The target, a phage head-tail joining protein from Rosistilla, has this sequence: MKSKRRIGRLRHRVTIKRRSIEYDEVGQVTETYTDVKTVAAAIDTYGGKNLAQQGVADASLIVTIRHLAGLTPYDLLACRGETLYIGAIIDPDPDHPRRWLEVYCSKEPFENVED

The starting design is an 82-residue helical minibinder: SDEAFRRRREEARRRLEEAERLYDELVRSGALTKASAIKAFQEFSAIGRRMLKYGREGQIESLHEFLDDLLANLRAVRARHQ

Predicted complex (target, then binder):
């Protein structure tokens, strides 16, 4: 029995960090990290069973937030000094879309996907 | 609709492959020579391929947006290097 999407269950704060990459004329990459937004979140431990087909078998946490546009797996989440890598971003309720996001995360970068 | 999603996913695949080909060209020409620049592209490509294999509509659209910026940047690098 994982999270319920009530306001009182969003007990954590997570910051969305946007990574921007750009190559210059000498081939050097510049990566910048910008704090986009800090939002209330529920954080639950994830056991990794029925989502292997979505490439998130290595996820260890589900971060639930209110829906927001523009979140990508290239973004990072920060919570209390820890970096969370994003594996998948799921709108969990097809009957009531754009209310919530479930963000499947790991404390480690996700591994490459085999073809 | 499923057909519209499948078309958008296939289009994103083609655009990622275009970015990978352009990247390879820039490496061969010497425009991208630093290990960190190569590693950054390899990370993006891996994330993009995961999104293509497992992603849903919102993730595929996010990949399109990322590709817009990446392709524009790589094309500018090529133009400046030539």
């Amino acid at each position: 029995m994982k999270s319920k999407r009530r306001i009182g269950r969003l007990r954590h704060r997570v910051t969305i960090k946007r990574r921007s990459i750009e190559y210059d004329e000498v081939g050097q990459v510049t990566e910048t990290y910008t704090d986009v937004k800090t939002v209330a979140a529920a954080i639950d431990t994830y056991g990794g069973k029925n989502l292997a087909q979505q490439g998130v078998a290595d996820a260890s946490l589900i971060v639930t937030i209110r829906h927001l546009a523009g979140l990508t797996p290239y973004d990072l989440l920060a919570c209390r000094g820890e970096t969370l890598y994003i594996g998948a971003i799921i709108d969990p309720d097809p009957d009531h879309p754009r209310r919530w996001l479930e963000v499947y995360c790991s404390k480690e970068p996700f591994e490459n996907v085999e073809d | 609709s499923d057909e519209a999603f499948r078309r958008r996913r296939e289009e994103a695949r083609r655009r990622l492959e275009e970015a990978e080909r352009l990247y390879d060209e820039l490496v061969r020409s010497g425009a991208l020579t630093k290990a960190s620049a190569i590693k950054a592209f390899q990370e993006f490509s891996a994330i993009g391929r995961r999104m293509l294999k497992y992603g849903r509509e919102g993730q595929i659209e996010s990949l399109h947006e990322f590709l817009d910026d990446l392709l524009a940047n790589l094309r500018a690098v090529r133009a400046r290097h030539q």

The binder presents mainly its second and third helices. They cover a target strand and loop running from Arg19 to Val29, the neighbouring Pro73 and Tyr74, and, farther along, Gln53 to Gly55 and the C-terminal tail. All structures and effects described here are computed, by comparing predicted interfaces, and none is measured.

## Positions 37 and 73

The first mutant has glutamine in place of Ala37 and glutamate in place of Asn73. Both original residues pack against the target's strand and hydrogen-bond with its Tyr23. The mutant is expected to be a much weaker binder, and no reliable pose emerges. Crowding or the added charge could be responsible, but the two cannot be separated.

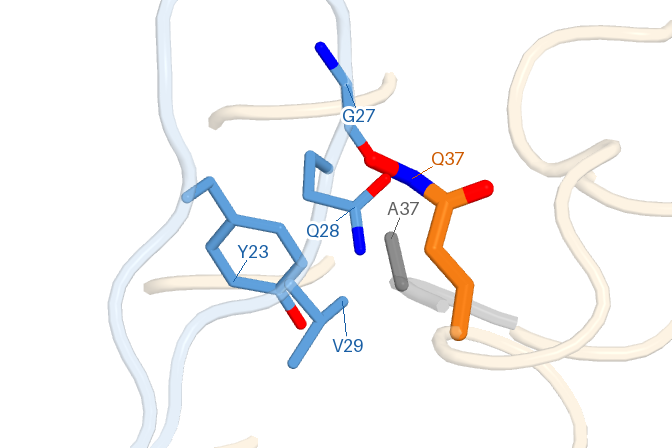
Glutamine in place of Ala37 near target Tyr23 and Val29, with the old side chain gray, the new one orange and target residues blue. Here and below, any dashes link polar atoms that lie close in one sampled model; the description keeps to bonds found in a majority of the models.

## Position 46

Next comes glutamate in place of Ala46, which rests against Asn112 in the target's tail. Predicted binding is essentially unchanged. The glutamate keeps that contact and reaches target Val113, but finds no charged partner, which may be why it adds nothing. Alanine stays.

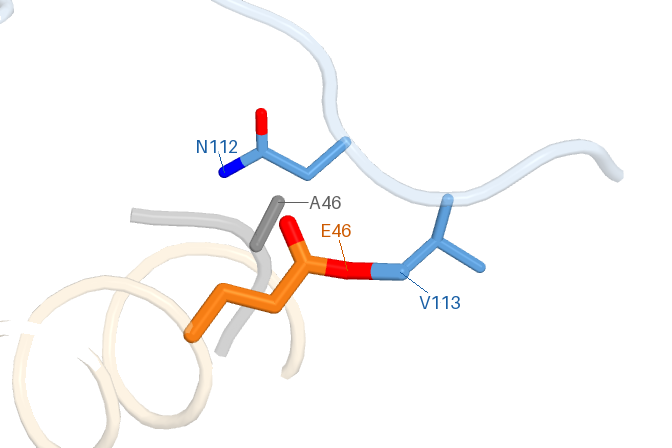
Glutamate in place of Ala46, beside target Asn112 and Val113.

## Positions 43 and 80

Here we have tryptophan in place of Glu43, which forms a salt bridge with target Arg19, and histidine in place of Arg80, which packs against target Glu25. Together they are predicted to impair binding. The complex is too uncertain to inspect, though each mutation removes a charge complementary to its target neighbour.

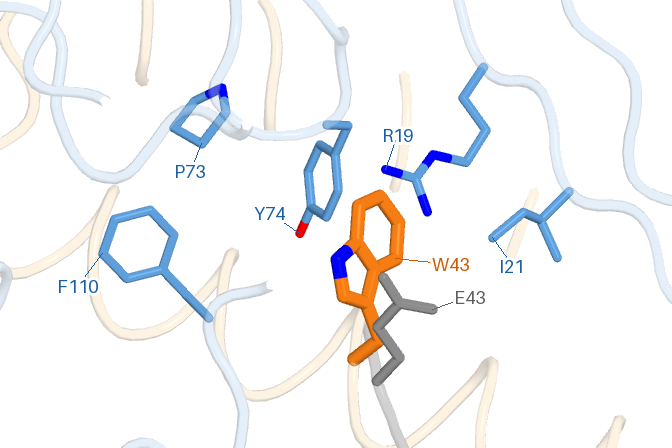
Tryptophan in place of Glu43, with target Arg19, Ile21 and Tyr74.

## Positions 37 and 47

This mutant carries lysine in place of Ala37, next to target Tyr23, and leucine in place of Ile47, which sits on target Pro73 and Tyr74. A far weaker binder is expected, without a dependable pose. Lysine is the more drastic substitution, but leucine's different branching could also spoil the fit.

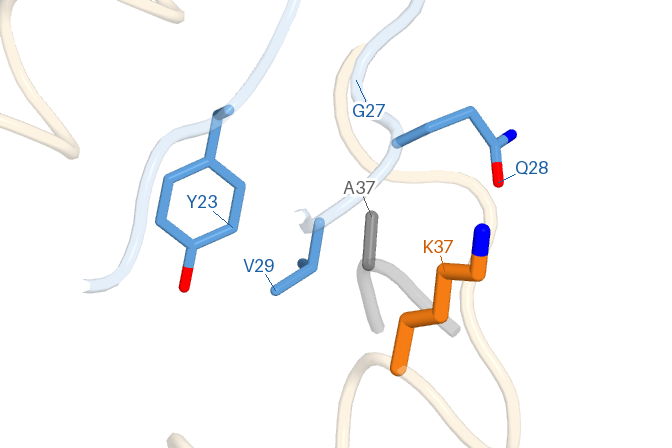
Lysine in place of Ala37, with target Tyr23, Gln28 and Val29.

## Position 31

Leucine goes in place of Ala31, a loop residue that only grazes target Val26 and Gly27. The prediction is that binding stays about the same. Leucine is just as marginal a contact, so its extra hydrophobic surface probably goes unused. The starting sequence remains the working design.

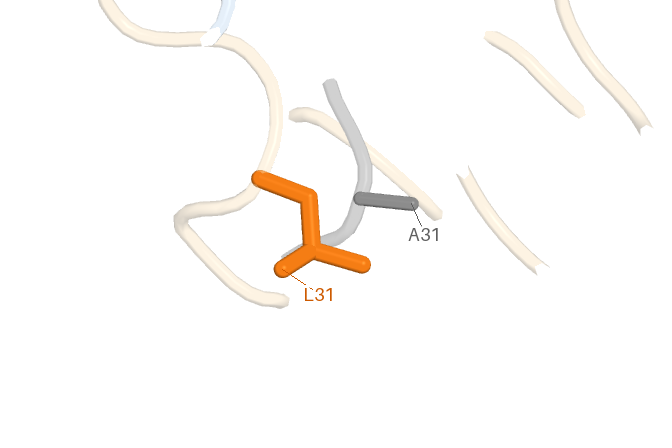
Leucine in place of the binder's Ala31.

## Position 36

Near the start of the second helix, proline goes in place of Ser36, which just brushes target Val29. This is predicted to improve binding, and the mutant becomes the working design.

Proline makes no more contact than serine. Farther along, however, the binder's Phe44 now packs on target Ile21, and the backbones of Phe44 and Gly48 hydrogen-bond to target Tyr74. Proline suits the first turn of a helix, so it may act by steadying the binder's shape.

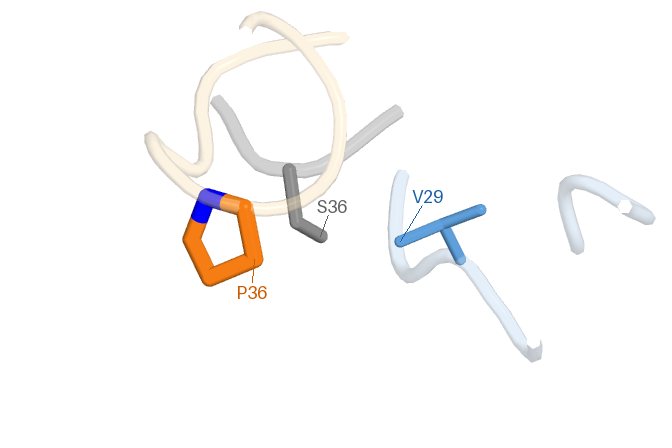
Proline in place of Ser36, near target Val29.

## Positions 44 and 81

Now we have arginine in place of Phe44, which lies against target Arg19, Ile21 and Tyr74, and asparagine in place of His81, which has no persistent target contact. The mutant is expected to be a stronger binder, and both mutations carry forward.

Arg44 still packs on Ile21 and Tyr74, as its long aliphatic stem allows, while Asn81 makes no lasting contact. The binder's Met51 gains target Thr72, although backbone hydrogen bonds to target Tyr23 are lost. Neither mutation can be credited alone.

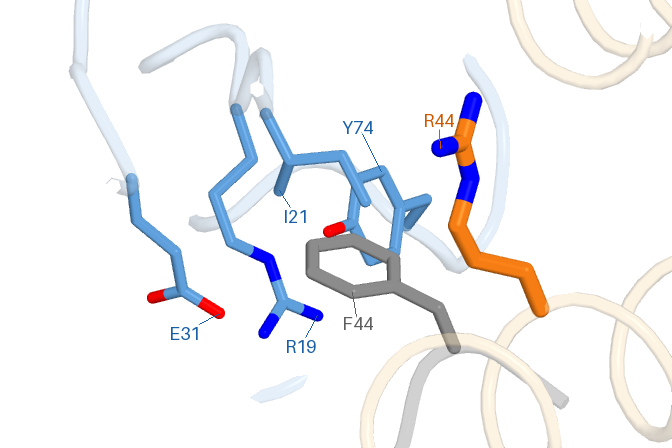
Arginine in place of Phe44, among target Arg19, Ile21, Glu31 and Tyr74.

## Positions 37 and 74

This mutant combines isoleucine in place of Ala37, which packs on target Tyr23, with phenylalanine in place of Leu74, currently without a steady target contact. The pair is predicted to impair binding severely. The pose shifts, with Ile37 resting on target Val29 and Phe74 only skimming Tyr23. Either larger side chain could be disturbing the fit.

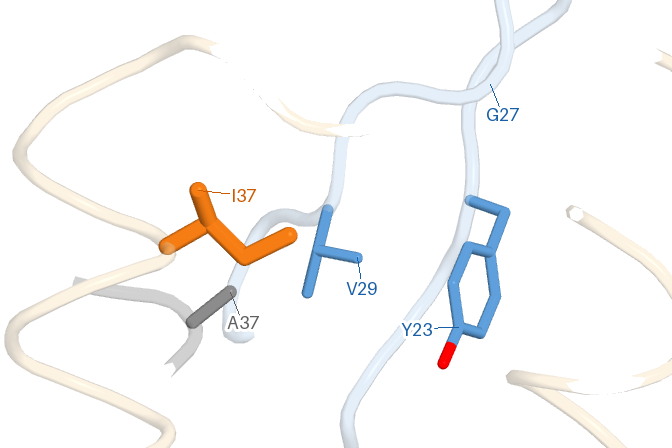
Isoleucine in place of Ala37, with target Tyr23, Gly27 and Val29.

## Positions 50 and 56

Glycine goes in place of Arg50, and histidine in place of Arg56. In the working design, Arg50 packs on target Val56 and hydrogen-bonds to the backbone of target Gly87, whereas Arg56 only fleetingly meets target Asp91 and Pro94. The result is expected to be a much weaker binder. Neither new residue holds a contact. Arg50 had more to lose, and glycine tends to destabilize helices, but histidine may contribute too.

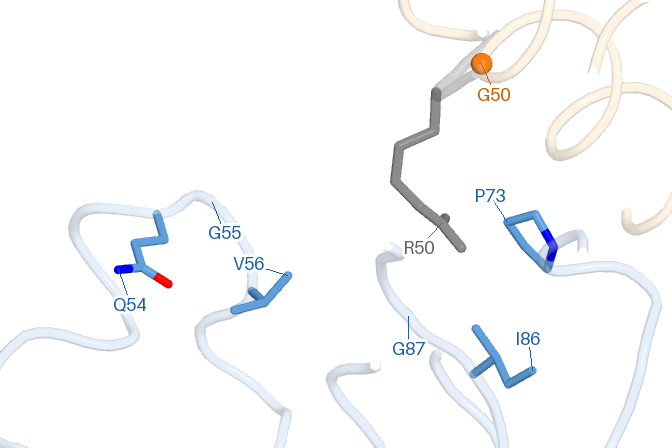
Glycine in place of Arg50, opposite target Gly55, Val56 and Gly87.

## Position 37

Isoleucine in place of Ala37, the residue against target Tyr23, is now tested alone. It is predicted to impair binding sharply. Ile37 again sits on target Val29 instead, and the binder's Leu32 also loses Tyr23. Together with the glutamine and lysine mutants, this suggests there is room here only for a small side chain.

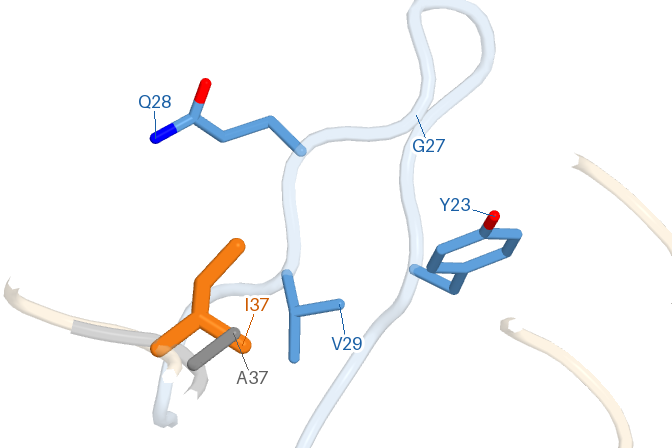
Isoleucine in place of Ala37, with target Tyr23, Gly27, Gln28 and Val29.

## Position 80

Next is alanine in place of Arg80, which packs on target Glu25 and hydrogen-bonds to the backbone of target Tyr23. We expect a far weaker binder. Alanine keeps neither contact. Arginine's reach and positive charge probably secure the end of the third helix against this acidic stretch of the target.

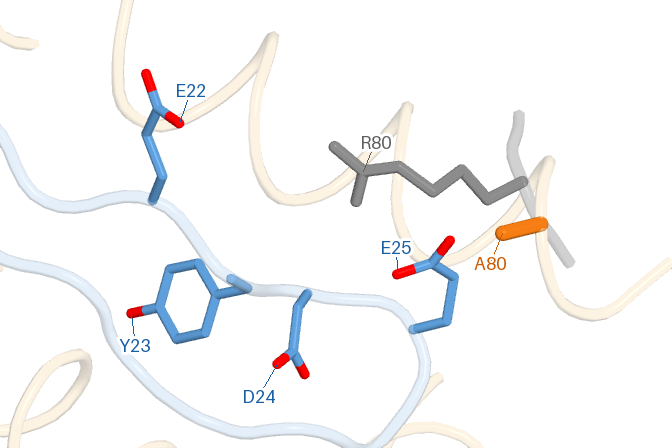
Alanine in place of Arg80, facing target Glu22, Tyr23, Asp24 and Glu25.

## Position 44

Glutamine goes in place of Arg44, which packs on target Ile21 and Tyr74. The mutation is predicted to impair binding greatly. Gln44 keeps Tyr74 and gains a hydrogen bond to target Tyr23, but lets go of Ile21. Phenylalanine and arginine can both span Ile21 and Tyr74, so that packing may matter more than an added hydrogen bond.

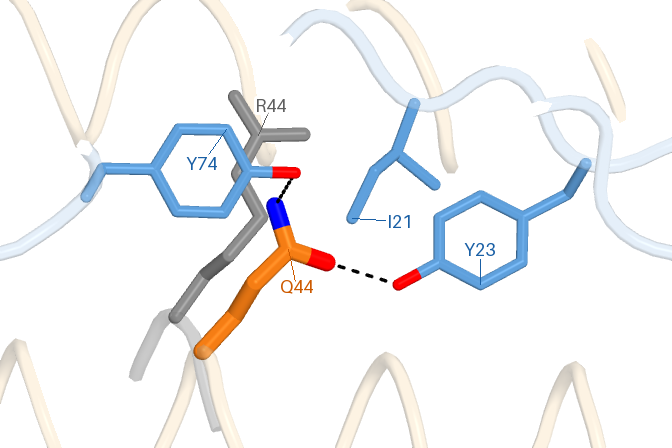
Glutamine in place of Arg44, with target Ile21, Tyr23 and Tyr74.

## Position 41

Here methionine is in place of Phe41, which makes only glancing contact with target Tyr23. The mutant is expected to be a weaker binder. Methionine touches Tyr23 just as lightly, so the contacts do not explain it. The ring may help support the binder's own helices.

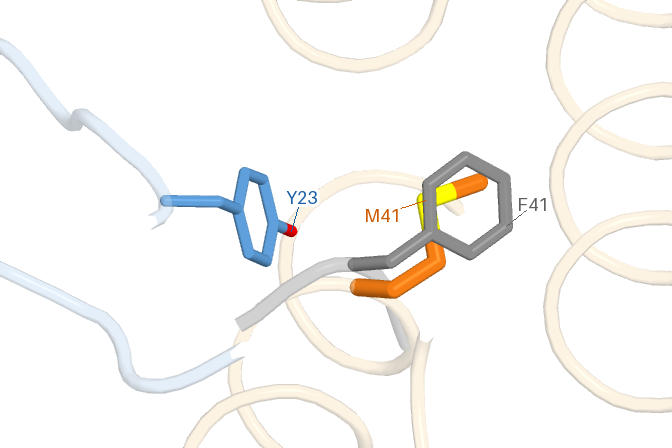
Methionine in place of Phe41, near target Tyr23.

## Position 50

With valine in place of Arg50, the mutation falls on the side chain that reaches target Val56 and the Gly87 backbone. The prediction is for a much weaker binder, with no trustworthy pose. Valine is short and has no side-chain hydrogen-bond donor, so it presumably cannot bridge the gap.

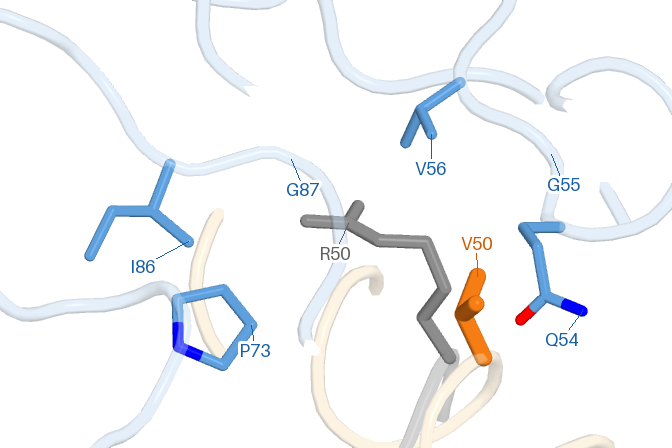
Valine in place of Arg50, overlaid on the working design's pose near target Val56 and Gly87.

## Position 66

In the third helix, leucine goes in place of Phe66, which packs on target Tyr74. This is predicted to impair binding substantially. Leu66 has no steady contact with the target. Although still hydrophobic, it seems to lack the reach and flat face needed to meet the tyrosine.

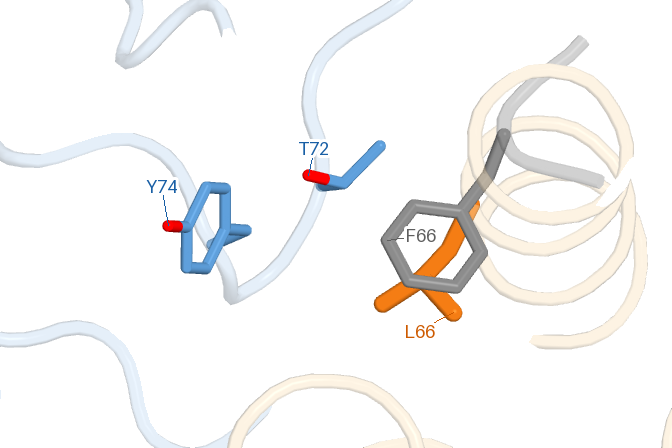
Leucine in place of Phe66, with target Thr72 and Tyr74.

## Position 43

Tryptophan in place of Glu43 returns as a single mutation. The glutamate pairs with target Arg19 and now also packs on target Tyr74. A much weaker binder is expected, and the model cannot place it reliably. Losing the salt bridge, inserting a bulky ring, or both could account for this.

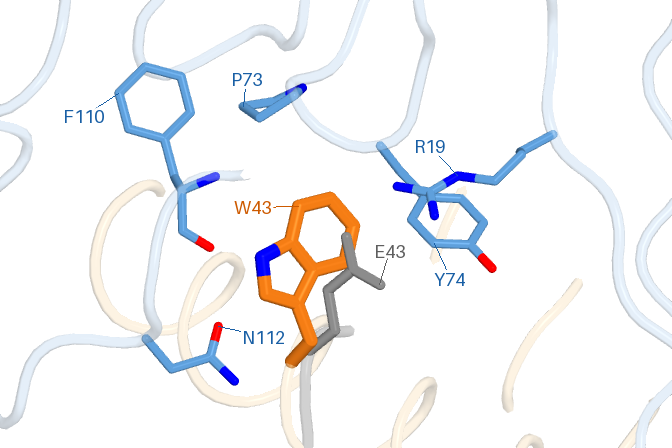
Tryptophan in place of Glu43, overlaid on the working design's pose near target Arg19, Tyr74 and Phe110.

## Position 50 again

This time phenylalanine is in place of Arg50, the partner of target Val56 and Gly87. Binding is predicted to be badly impaired, and the pose is uncertain. Bulk alone apparently does not suffice. Glycine, valine and phenylalanine all lack arginine's combination of flexible reach, charge and hydrogen-bond donors.

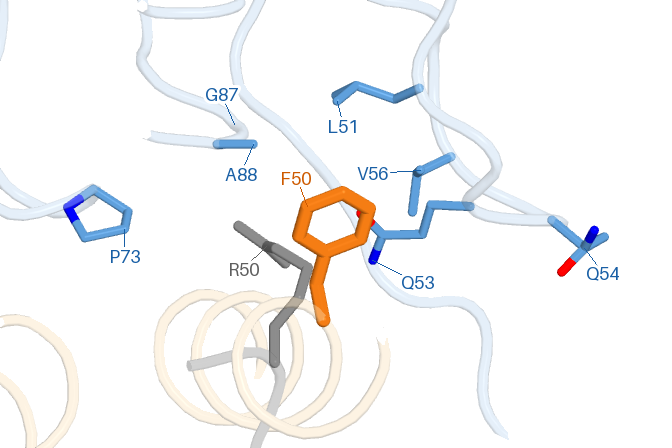
Phenylalanine in place of Arg50, with target Gln54, Val56, Pro73 and Gly87.

## Position 74

Phenylalanine goes in place of Leu74, which has no lasting target contact, this time with the binder's Ala37 retained. The mutant is expected to be a stronger binder and becomes the working design.

The pose shifts, Phe74 packs on target Tyr23, and the backbones of the binder's Ala37 and Phe41 regain their hydrogen bonds to that tyrosine. The larger ring probably completes a pocket around it. The earlier predicted loss with this mutation therefore seems attributable to Ile37.

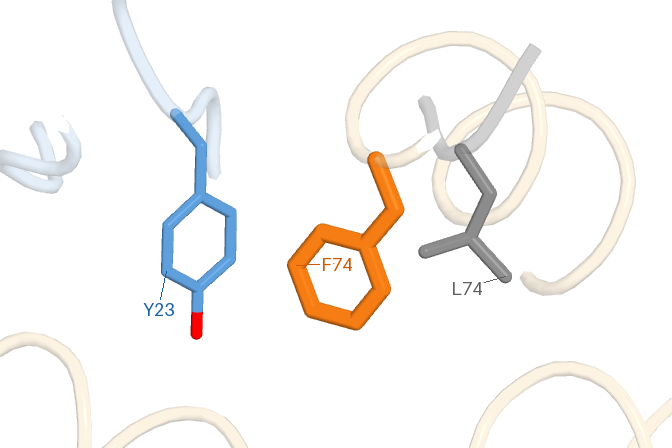
Phenylalanine in place of Leu74, beside target Tyr23.

## Position 32

In the loop before the second helix, arginine goes in place of Leu32, which packs on target Tyr23 and Gly27. The mutation is predicted to improve binding and is kept.

Arg32 lies against target Val26. The binder's own Tyr23 and Leu26, on the first helix, now pack on target Tyr23, while the binder's Ala37 and Leu70 stop doing so. Arginine makes no salt bridge, so the benefit may come from this repacking.

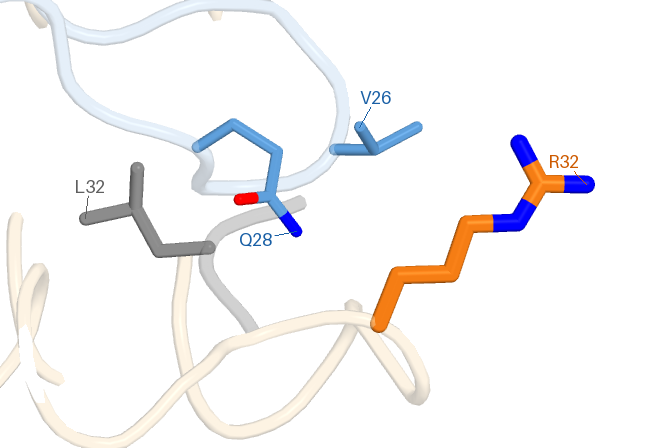
Arginine in place of Leu32 near target Val26 and Gln28, with the previous binder overlaid on the new pose.

## What the target wants

That last mutant is the best design of the run: SDEAFRRRREEARRRLEEAERLYDELVRSGARTKAPAIKAFQERSAIGRRMLKYGREGQIESLHEFLDDLLANFRAVRARNQ

It differs from the start by Arg32, Pro36, Arg44, Phe74 and Asn81. It is expected to be a much stronger binder, and its interface is modelled with confidence.

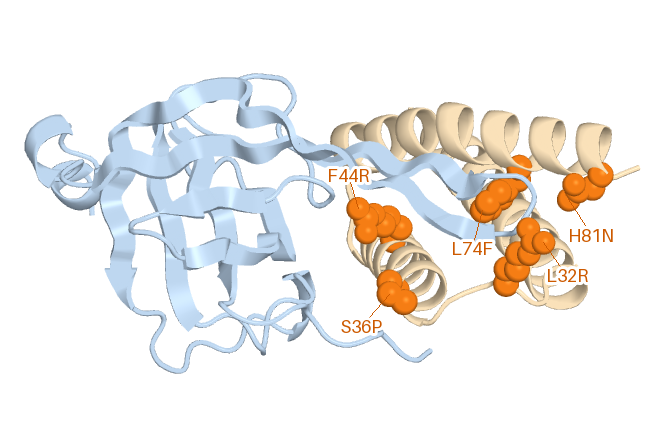
The final complex, with the target pale blue, the binder pale orange and the mutated side chains as orange spheres.

The predictions favor enclosing two target tyrosines. Tyr23 is packed by the binder's Tyr23, Leu26, Asn73 and Phe74, and hydrogen-bonds to the backbone at positions 37 and 41. It suits a ring at binder position 74 and a small residue at 37. Target Tyr74 is covered by the binder's Arg44, Ile47, Met51, Leu63 and Phe66. Here the predictions favor a ring at 66 and a side chain at 44 large enough to reach target Ile21 too.

Around these, they favor complementary charges and long polar side chains. The binder's Glu43 pairs with target Arg19, and in the final model its Arg44 pairs with target Glu31 and its Arg80 with target Glu25. Its Arg50 now hydrogen-bonds to the target backbone at Gly55 and Glu111. Binder Pro36 and Arg32 appear to help indirectly, while positions 31 and 46 tolerate the substitutions tried.

On these predictions, the things to avoid in the binder are bulk at 37, tryptophan at 43, glutamine at 44, trading away the rings at 41 and 66, and replacing the arginines at 50 and 80 with side chains that lack their reach and hydrogen bonding.